# Reading an antibody interface on a HicA-family toxin

The surface covered here spans a helix, neighboring strands and several loops of a HicA-family addiction module toxin from Chloroflexota. The binder is an antibody Fv with a heavy chain (HC) and a light chain (LC), each numbered sequentially. Every structure and outcome below comes from computational prediction, not measurement.

Target sequence, possibly one domain of the toxin: MTRLPQIKGDRLVKALQKKDWYIDRSHGSHVIMRNDNKPGSKVVIPVHNKPIKPGILSNILKTTELTIEEIKGLL

Starting design: VH: EVQLVESGGGLVQPGGSLRLSCAASGYIYKSSAFHWVRQAPGKGLEWVGYNRESEGRSNYNEKFKGRFTISSDKSKNTAYLQMNSLRAEDTAVYYCSRNHKSYPIAYWGQGTLVTVSS VL: DIQMTQSPSSLSASVGDRVTITCRASQAVYIFLAWYQQKPGKAPKLLIYSADDLRTGVPSRFSGSGSGTDFTLTISSLQPEDFATYYCQEAYGDPATFGQGTKVEIK

This is the structural model for those sequences.
Amino acid sequence: MTRLPQIKGDRLVKALQKKDWYIDRSHGSHVIMRNDNKPGSKVVIPVHNKPIKPGILSNILKTTELTIEEIKGLL
Amino acid sequence: EVQLVESGGGLVQPGGSLRLSCAASGYIYKSSAFHWVRQAPGKGLEWVGYNRESEGRSNYNEKFKGRFTISSDKSKNTAYLQMNSLRAEDTAVYYCSRNHKSYPIAYWGQGTLVTVSS
Amino acid sequence: DIQMTQSPSSLSASVGDRVTITCRASQAVYIFLAWYQQKPGKAPKLLIYSADDLRTGVPSRFSGSGSGTDFTLTISSLQPEDFATYYCQEAYGDPATFGQGTKVEIK
């Protein structure tokens, strides 16, 4: 059984920035990121001081096409 | 290598207008925004605003809204700062800058001096 | 708008001293805080992004820390070339606001 890691949003944003995702804007406690190499894509990252809920993290990994292992290597 | 060169600074009378240019060269990611940042003599850095052409989006420090307009021309890889109704307190060095994928502002030009004086 | 307040506004220190500069945001910027160095007559240079990440080529005596609203830039052993003014900047959203600056003078 593969468990998703406990990752805070601010750390995930830093990891994604290393993979060509950039901060488009912020809205409340959420950061919107885009990638010029994936037109029309966006991810919304909660940056509150709690780990990202597993369902949200799973959708982010799917949209960004990054593996858990790739993200862990960028933290 | 990313390079930014500002031009168009000079002496202008109060109430006048001036257009600054920022010629960019070198590769940077498509959605990078052009920022303008100014610095009055002996003072700190003050963000003026940005233009992100890929989204047709500009945003400004509220202090300058209505007087300053930031635009860009993708075909010339050039940004502009149009300044209208200039006042003495607008006297400053104006820097063009661009954000990097990983951080907000990473590339800076040399600055161009605007002096607003009678 | 987010206001960024630096302290102190200036300081004098000797070569070899540990120097600490603080920056406070008027509302949460989480880790999205940058530090810049500026020497007279020159454009600013980015030192630190994302609160604690050193830009490539920046000496390791520079470090950043903090999250949320309170941030610190530290120079562990001040060198003569570190005489400059330092600015923090929130990098969380629009607009991007700079602190007022901290001038570091060699004693």
């Amino acid at each position: 059984m593969t468990r998703l890691p406990q990752i805070k949003g601010d750390r995930l944003v830093k990891a994604l920035q290393k993979k060509d995702w950039y901060i488009d804007r912020s809205h409340g406690s959420h950061v919107i990121m885009r990638n010029d190499n994936k037109p029309g894509s966006k991810v919304v990252i909660p940056v509150h001081n709690k780990p990202i809920k597993p369902g949200i993290l799973s959708n982010i990994l799917k949209t960004t096409e990054l593996t858990i292992e790739e993200i862990k290597g960028l933290l | 290598e990313v390079q930014l060169v500002e031009s168009g600074g000079g002496l202008v009378q109060p109430g006048g207008s001036l257009r600054l240019s920022c010629a960019a060269s070198g590769y940077i990611y498509k959605s990078s925004a052009f920022h303008w940042v100014r610095q009055a003599p002996g003072k700190g850095l003050e963000w003026v605003g940005y233009n992100r052409e890929s989204e047709g989006r500009s945003n400004y420090n509220e202090k300058f809204k209505g007087r300053f307009t930031i635009s860009s021309d993708k075909s010339k890889n050039t940004a502009y700062l149009q300044m209208n109704s200039l006042r003495a307190e607008d006297t400053a060095v104006y820097y063009c800058s661009r954000n990097h994928k990983s951080y907000p502002i990473a590339y800076w030009g040399q600055g161009t001096l605007v002096t607003v004086s009678s | 708008d987010i206001q960024m307040t630096q302290s102190p506004s200036s300081l004098s220190a000797s070569v070899g001293d540990r120097v600490t500069i603080t920056c406070r945001a008027s509302q949460a910027v989480y880790i999205f805080l940058a530090w810049y160095q500026q020497k007279p007559g020159k454009a600013p240079k980015l030192l630190i992004y994302s609160a604690d990440d050193l830009r490539t080529g920046v000496p390791s005596r520079f470090s950043g820390s903090g999250s949320g609203t309170d941030f610190t830039l530290t120079i562990s052993s001040l060198q003569p070339e570190d005489f400059a003014t330092y600015y923090c900047q929130e990098a969380y959203g629009d607009p991007a606001t700079f602190g007022q600056g901290t001038k570091v003078e060699i004693k």

Binder residues carry HC or LC; all others belong to the target. Initially, the LC lies against helix residues Asp10, Val13 and Lys14 and reaches Ser26, Val31 and Val47. The HC meets Asp20, Tyr22, Asp24 and Asp36. Each design is compared with the working design, the best so far.

## HC Y29R/LC I31E

What happens when charges replace an aromatic in CDR-H1 and an aliphatic in CDR-L1?

Result: The pair is predicted to be very damaging and is dropped. Beforehand, HC Tyr29 packs against Tyr22, and LC Ile31 against Asp10 and Lys14; afterward, the complex cannot be placed reliably. Lost packing or repulsion between LC Glu31 and Asp10 could be responsible, but the mutations cannot be judged separately.

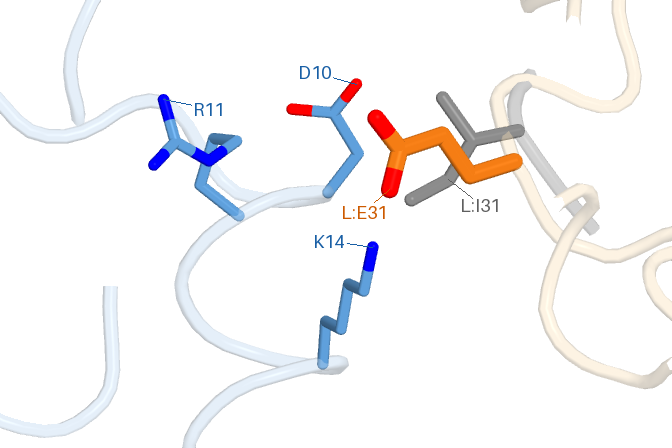
LC I31E beside Asp10, Arg11 and Lys14, with the old side chain gray, the new one orange and target residues blue. Only one of the repeated predictions is pictured each time, with dashes for its possible hydrogen bonds; some don't hold up in repeat predictions, and the text doesn't count them.

## LC Y30Q/S50Q

How does glutamine fare in both CDR-L1 and CDR-L2?

Result: The calculation favors the pair, which enters the working design. LC Gln30 keeps tyrosine's contact with Val47. LC Gln50 trades serine's packing and backbone hydrogen bond with Lys14 for a hydrogen bond to Gln17. Elsewhere, LC Tyr92 gains packing on Arg25, and HC Arg57 loses its salt bridge to Asp24. The longer reach of LC Gln50 may help, though neither mutation can claim the credit alone.

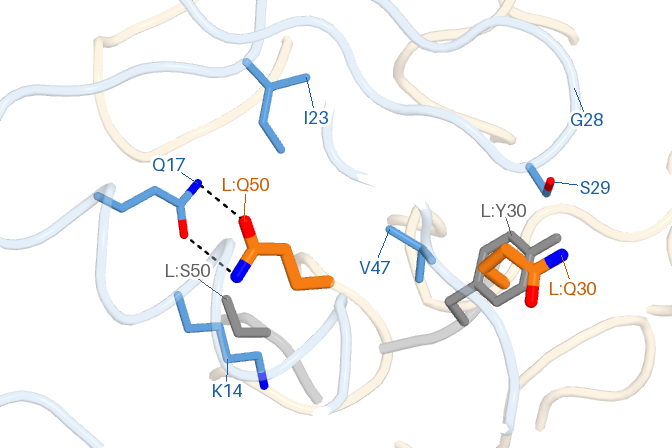
LC Y30Q/S50Q with Lys14, Gln17, Val47 and nearby target residues.

## LC I31T

Does a smaller, polar side chain suit this CDR-L1 position?

Result: The predicted effect is negative, so isoleucine stays. LC Ile31 rests against Asp10, whereas threonine only grazes it. Both side chains are beta-branched, which suggests that isoleucine's extra nonpolar bulk matters.

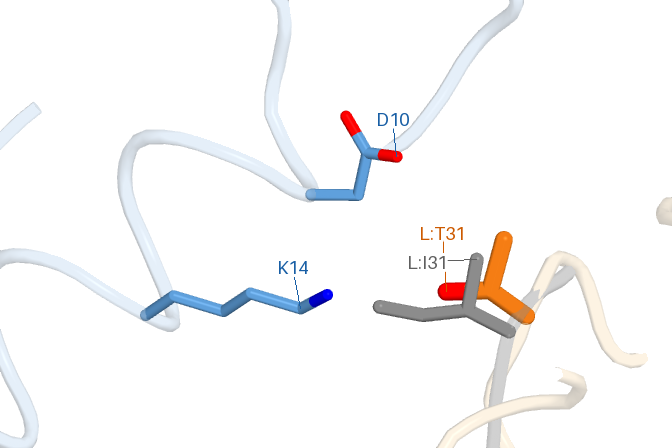
LC I31T near Asp10 and Lys14.

## LC Q50Y

What does an aromatic ring do in CDR-L2?

Result: It is expected to enhance affinity and is carried forward. LC Tyr50 hydrogen-bonds to Gln17, as glutamine does, and also packs against Lys14. A ring can lie along lysine's hydrocarbon stem while presenting a hydroxyl, a plausible reason for the gain.

The binder also shifts. HC Arg52 exchanges its Asp24 salt bridge for packing on Tyr22, HC Ser54 bonds to Asp36, and HC Glu55 to Tyr22. HC Ser31 loses hydrogen bonds to both, so the effect may be more than local.

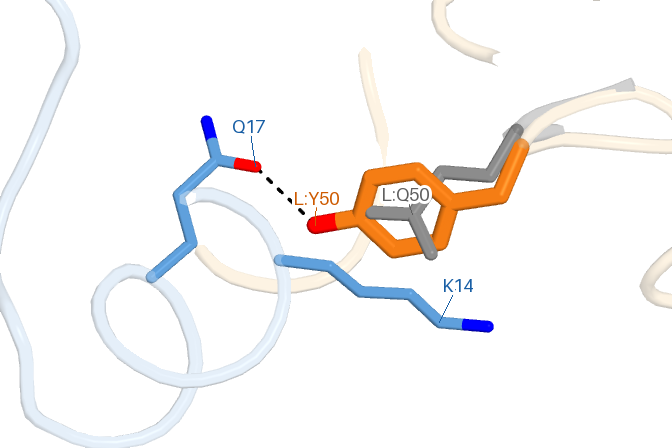
LC Q50Y with Lys14 and Gln17, the old binder laid onto the new pose.

## HC K101L

How does a hydrophobic residue compare with lysine in CDR-H3?

Result: The mutation is predicted to be harmful and is not kept. HC Lys101 forms a salt bridge with Asp20, while leucine merely brushes Gln17 and Asp20. LC Gln30 also loses contact with Asp10. Leucine seems to give up a charge pair for little packing in return.

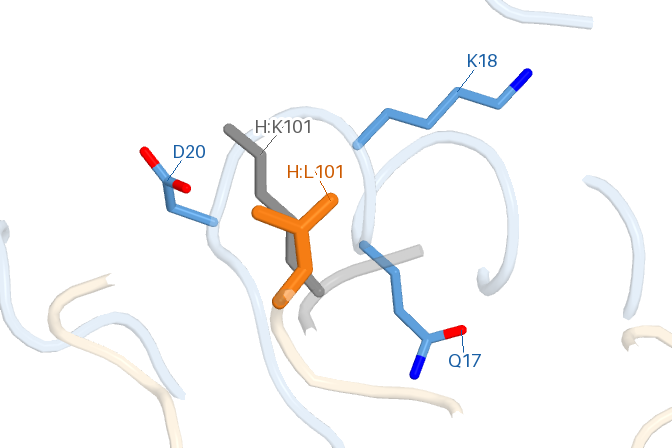
HC K101L near Gln17, Lys18 and Asp20.

## HC R57I/LC F32Y

What follows from removing a CDR-H2 charge and adding a CDR-L1 hydroxyl?

Result: The calculation strongly disfavors this design, and both mutations are discarded. In the working design, HC Arg57 bonds to the backbone and carboxylate of Asp24, though it sits near the like-charged Arg25. LC Phe32 packs on Asp10 and Val13. The variant yields no trustworthy arrangement. Isoleucine cannot make arginine's polar bonds, and the hydroxyl may crowd the helix; either could contribute.

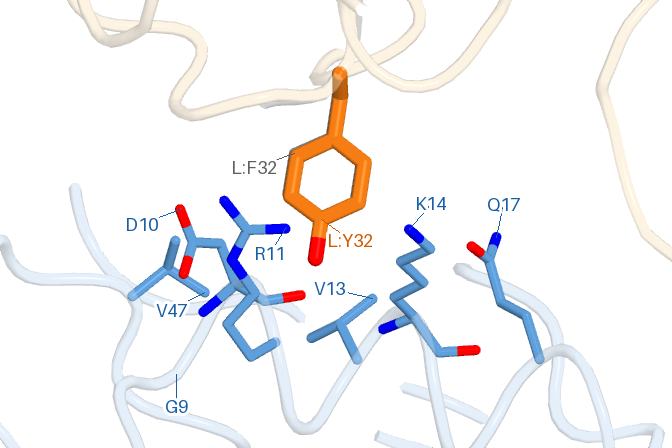
LC F32Y among Asp10, Val13, Val47 and their neighbors, the variant laid onto the earlier design's pose.

## LC Q30Y

What if this CDR-L1 position returns to its starting tyrosine?

Result: The return is predicted to be advantageous and joins the working design. Both residues pack on Asp10 and Val47, so the contacts alone do not explain the gain. A broad, rigid ring may fill the space better. In hindsight, the earlier double mutation probably owes its benefit to LC S50Q.

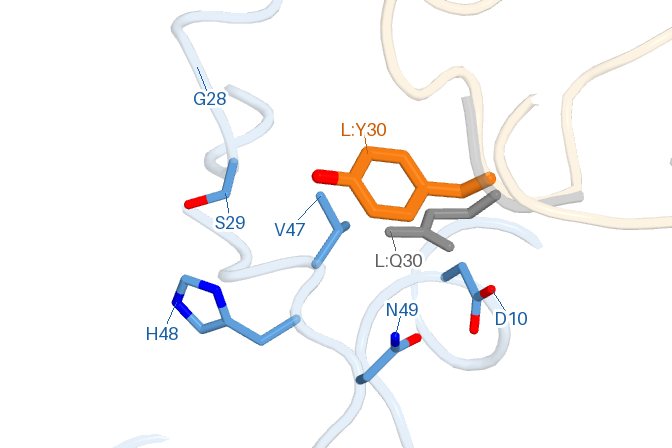
LC Q30Y with Asp10, Val47 and the surrounding target residues.

## HC E53Q/LC Y50Q

How do glutamines in CDR-H2 and CDR-L2 perform together?

Result: They are expected to reduce affinity sharply, and the working design stands. HC position 53 makes no lasting target contact with either side chain. LC Gln50 keeps the Gln17 hydrogen bond but loses the Lys14 packing. The binder shifts: HC Tyr29 moves from Asp20 to Tyr22, HC Ser31 regains hydrogen bonds, and HC Arg52 leaves Tyr22. Losing the ring probably contributes, given the earlier comparison at LC position 50, but HC E53Q may also matter.

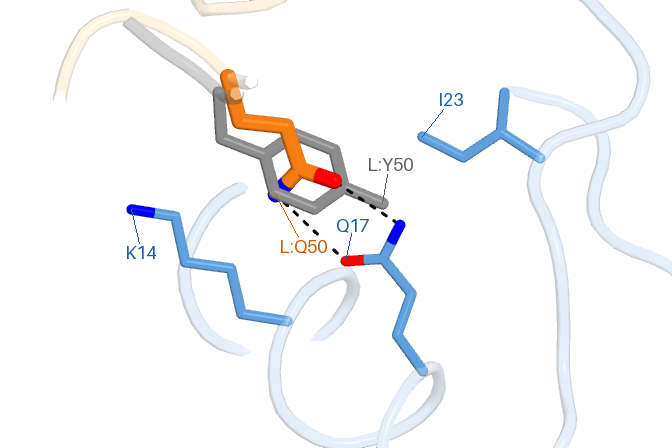
LC Y50Q with Lys14, Gln17 and Ile23, the old binder laid onto the new pose.

## HC E55D/K101L

What comes of a shorter CDR-H2 acid combined with leucine in CDR-H3?

Result: The predicted effect is strongly negative, so neither is adopted. HC Glu55 packs on Tyr22; aspartate loses that contact yet stays near the like-charged Asp24. HC Lys101 now only skims Lys18 and Asp20, and leucine only skims Gln17. HC Arg52 regains its Asp24 salt bridge, but HC Tyr29 leaves Asp20, and HC Lys30 and HC Ser54 lose hydrogen bonds to Asp36. This design alone cannot divide the cost between the mutations.

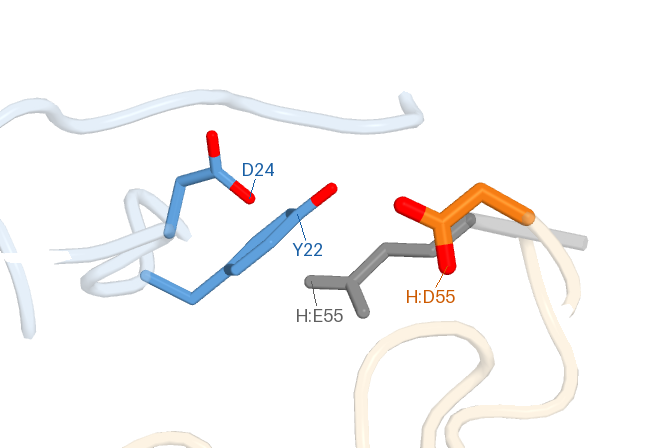
HC E55D beside Tyr22 and Asp24.

## HC K101L

How does leucine alone fare in the present working design?

Result: It is disfavored by the calculation, and lysine remains. Leucine packs on Lys18 and HC Lys30 gains a hydrogen bond to Asn37, while HC Tyr29 loses Asp20. With no HC Lys101 salt bridge to break here, the contacts explain the outcome poorly. A positive charge near Asp20 may be useful even at a distance.

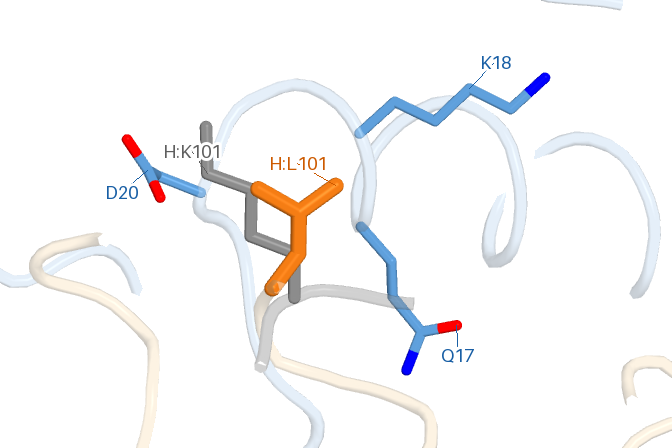
HC K101L with Gln17, Lys18 and Asp20.

## HC Y103F

Does it matter if this CDR-H3 tyrosine sheds its hydroxyl?

Result: The change is predicted to be harmful and is set aside. HC Tyr103 has no consistent target contact, and phenylalanine makes only a faint one with Gln17. HC Lys30 loses its hydrogen bond to the Asp36 backbone. The cause is unclear, though the hydroxyl might support the loop's shape.

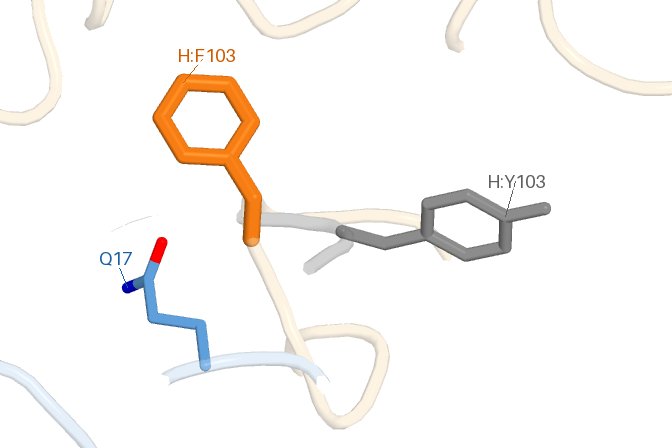
HC Y103F near Gln17.

## LC I31T

What does threonine do now that LC positions 30 and 50 both hold tyrosine?

Result: It is expected to reduce affinity greatly, so isoleucine is retained. LC Ile31 spans Asp10, Arg11 and Lys14, whereas threonine packs and hydrogen-bonds with Asp10 alone. New contacts appear with Gln17, Ser29 and Val31, but LC Phe32 leaves Asp10 and the HC loses contacts with Asp36. One added hydrogen bond apparently cannot replace broad packing along the helix.

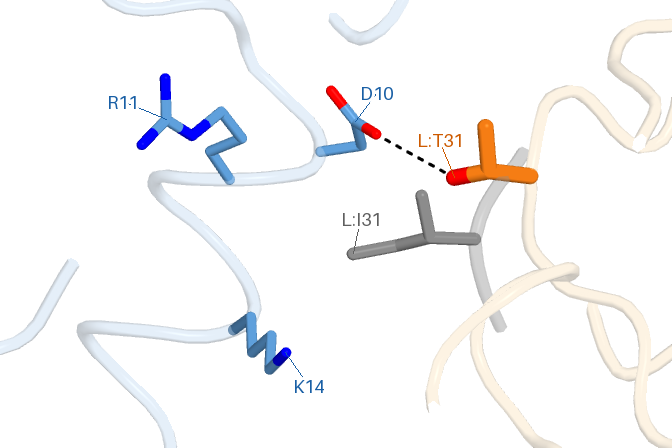
LC I31T with Asp10, Arg11 and Lys14.

## HC E55D

What is the effect of shortening this acid by itself?

Result: The single mutation is predicted to be highly damaging and is rejected. Packing on Tyr22 again disappears while the charge stays close to Asp24. HC Arg52 recovers its salt bridge, but the Asp20 contact and two Asp36 hydrogen bonds are lost as before. Glutamate's extra methylene probably provides the reach to Tyr22, and this mutation could account for much of the HC E55D/K101L outcome.

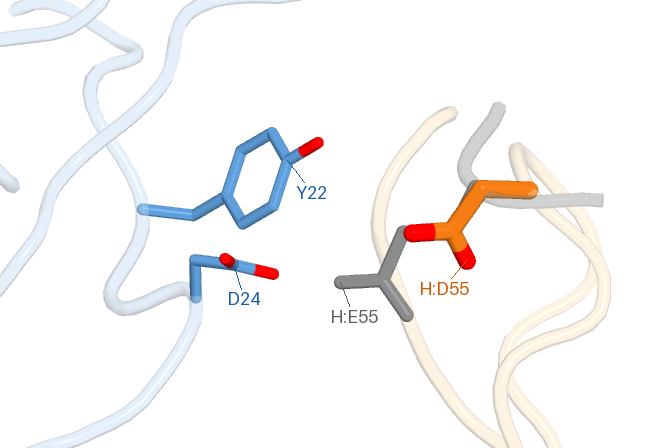
HC E55D next to Tyr22 and Asp24.

## HC R52Y

How does a ring compare with arginine in CDR-H2?

Result: The calculation heavily disfavors it, and arginine stays. HC Arg52 packs on Tyr22; with tyrosine, no dependable binding geometry emerges. Arginine's flexible chain and flat, positive tip may suit an aromatic neighbor beside Asp24 in a way that a rigid, neutral ring cannot.

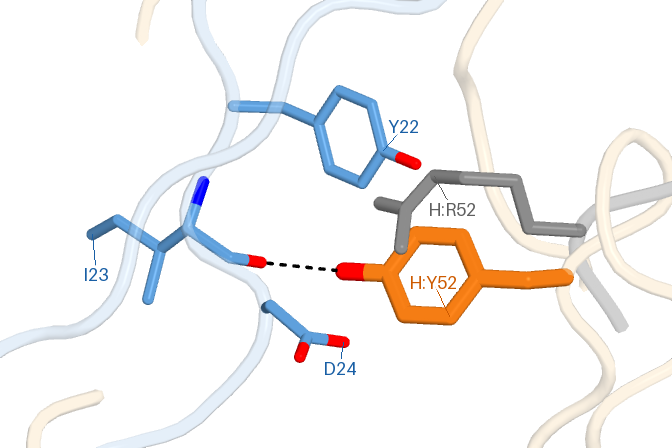
HC R52Y near Tyr22, Ile23 and Asp24.

## HC R52Y/Y103F

Do these two aromatic mutations behave differently in combination?

Result: Their predicted effect is strongly negative, leaving the working design unchanged. HC Arg52, which packs on Tyr22, is replaced along with the noncontacting HC Tyr103, and the complex again has no reliable placement. HC R52Y does this alone, so it is probably the main cause.

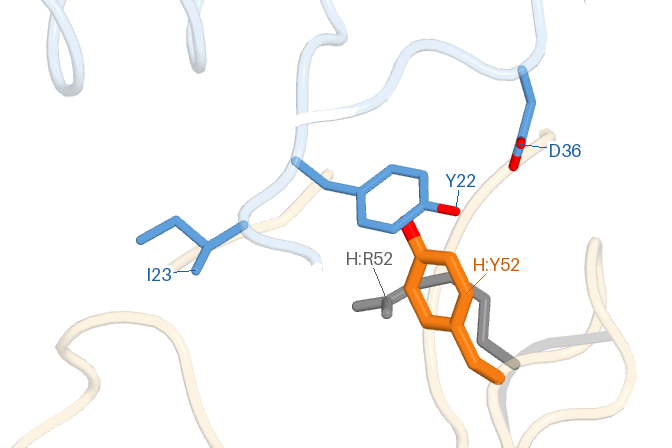
HC R52Y with Tyr22, Ile23 and Asp36, the variant laid onto the earlier design's pose.

## The final design

The best design overall comes from the LC Q30Y step: VH: EVQLVESGGGLVQPGGSLRLSCAASGYIYKSSAFHWVRQAPGKGLEWVGYNRESEGRSNYNEKFKGRFTISSDKSKNTAYLQMNSLRAEDTAVYYCSRNHKSYPIAYWGQGTLVTVSS VL: DIQMTQSPSSLSASVGDRVTITCRASQAVYIFLAWYQQKPGKAPKLLIYYADDLRTGVPSRFSGSGSGTDFTLTISSLQPEDFATYYCQEAYGDPATFGQGTKVEIK

It differs from the start only by LC S50Y, yet the calculation favors it by a wide margin. Confidence in its modelled interface is moderate.

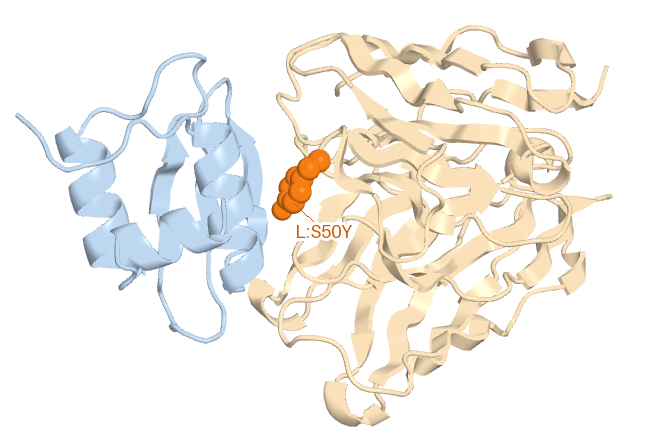
The final complex, with the target pale blue, the binder pale orange and the side chain that differs from the start as orange spheres.

## What this target wants

Along the helix, the predictions favor broad packing. Tyrosine at LC 50 covers Lys14 while bonding to Gln17, isoleucine at LC 31 spans Asp10, Arg11 and Lys14, and tyrosine at LC 30 meets Asp10 and Val47. LC Phe32 on Val13, the LC Asp53 salt bridge to Lys14, and LC Tyr92 against Ser26, Val31 and Val47 complete this side, although none is tested alone.

Around Tyr22, the predictions favor long, charged side chains: arginine at HC 52 and glutamate at HC 55. HC Lys30, HC Ser31 and HC Ser54 supply hydrogen bonds to Asp36. In CDR-H3, HC Lys101 and HC Tyr103 are preferred despite little direct contact.

The calculations argue against threonine at LC 31, tyrosine at HC 52, aspartate at HC 55, leucine at HC 101 and phenylalanine at HC 103. Even conservative mutations can be costly here, and a new hydrogen bond or salt bridge need not offset lost packing.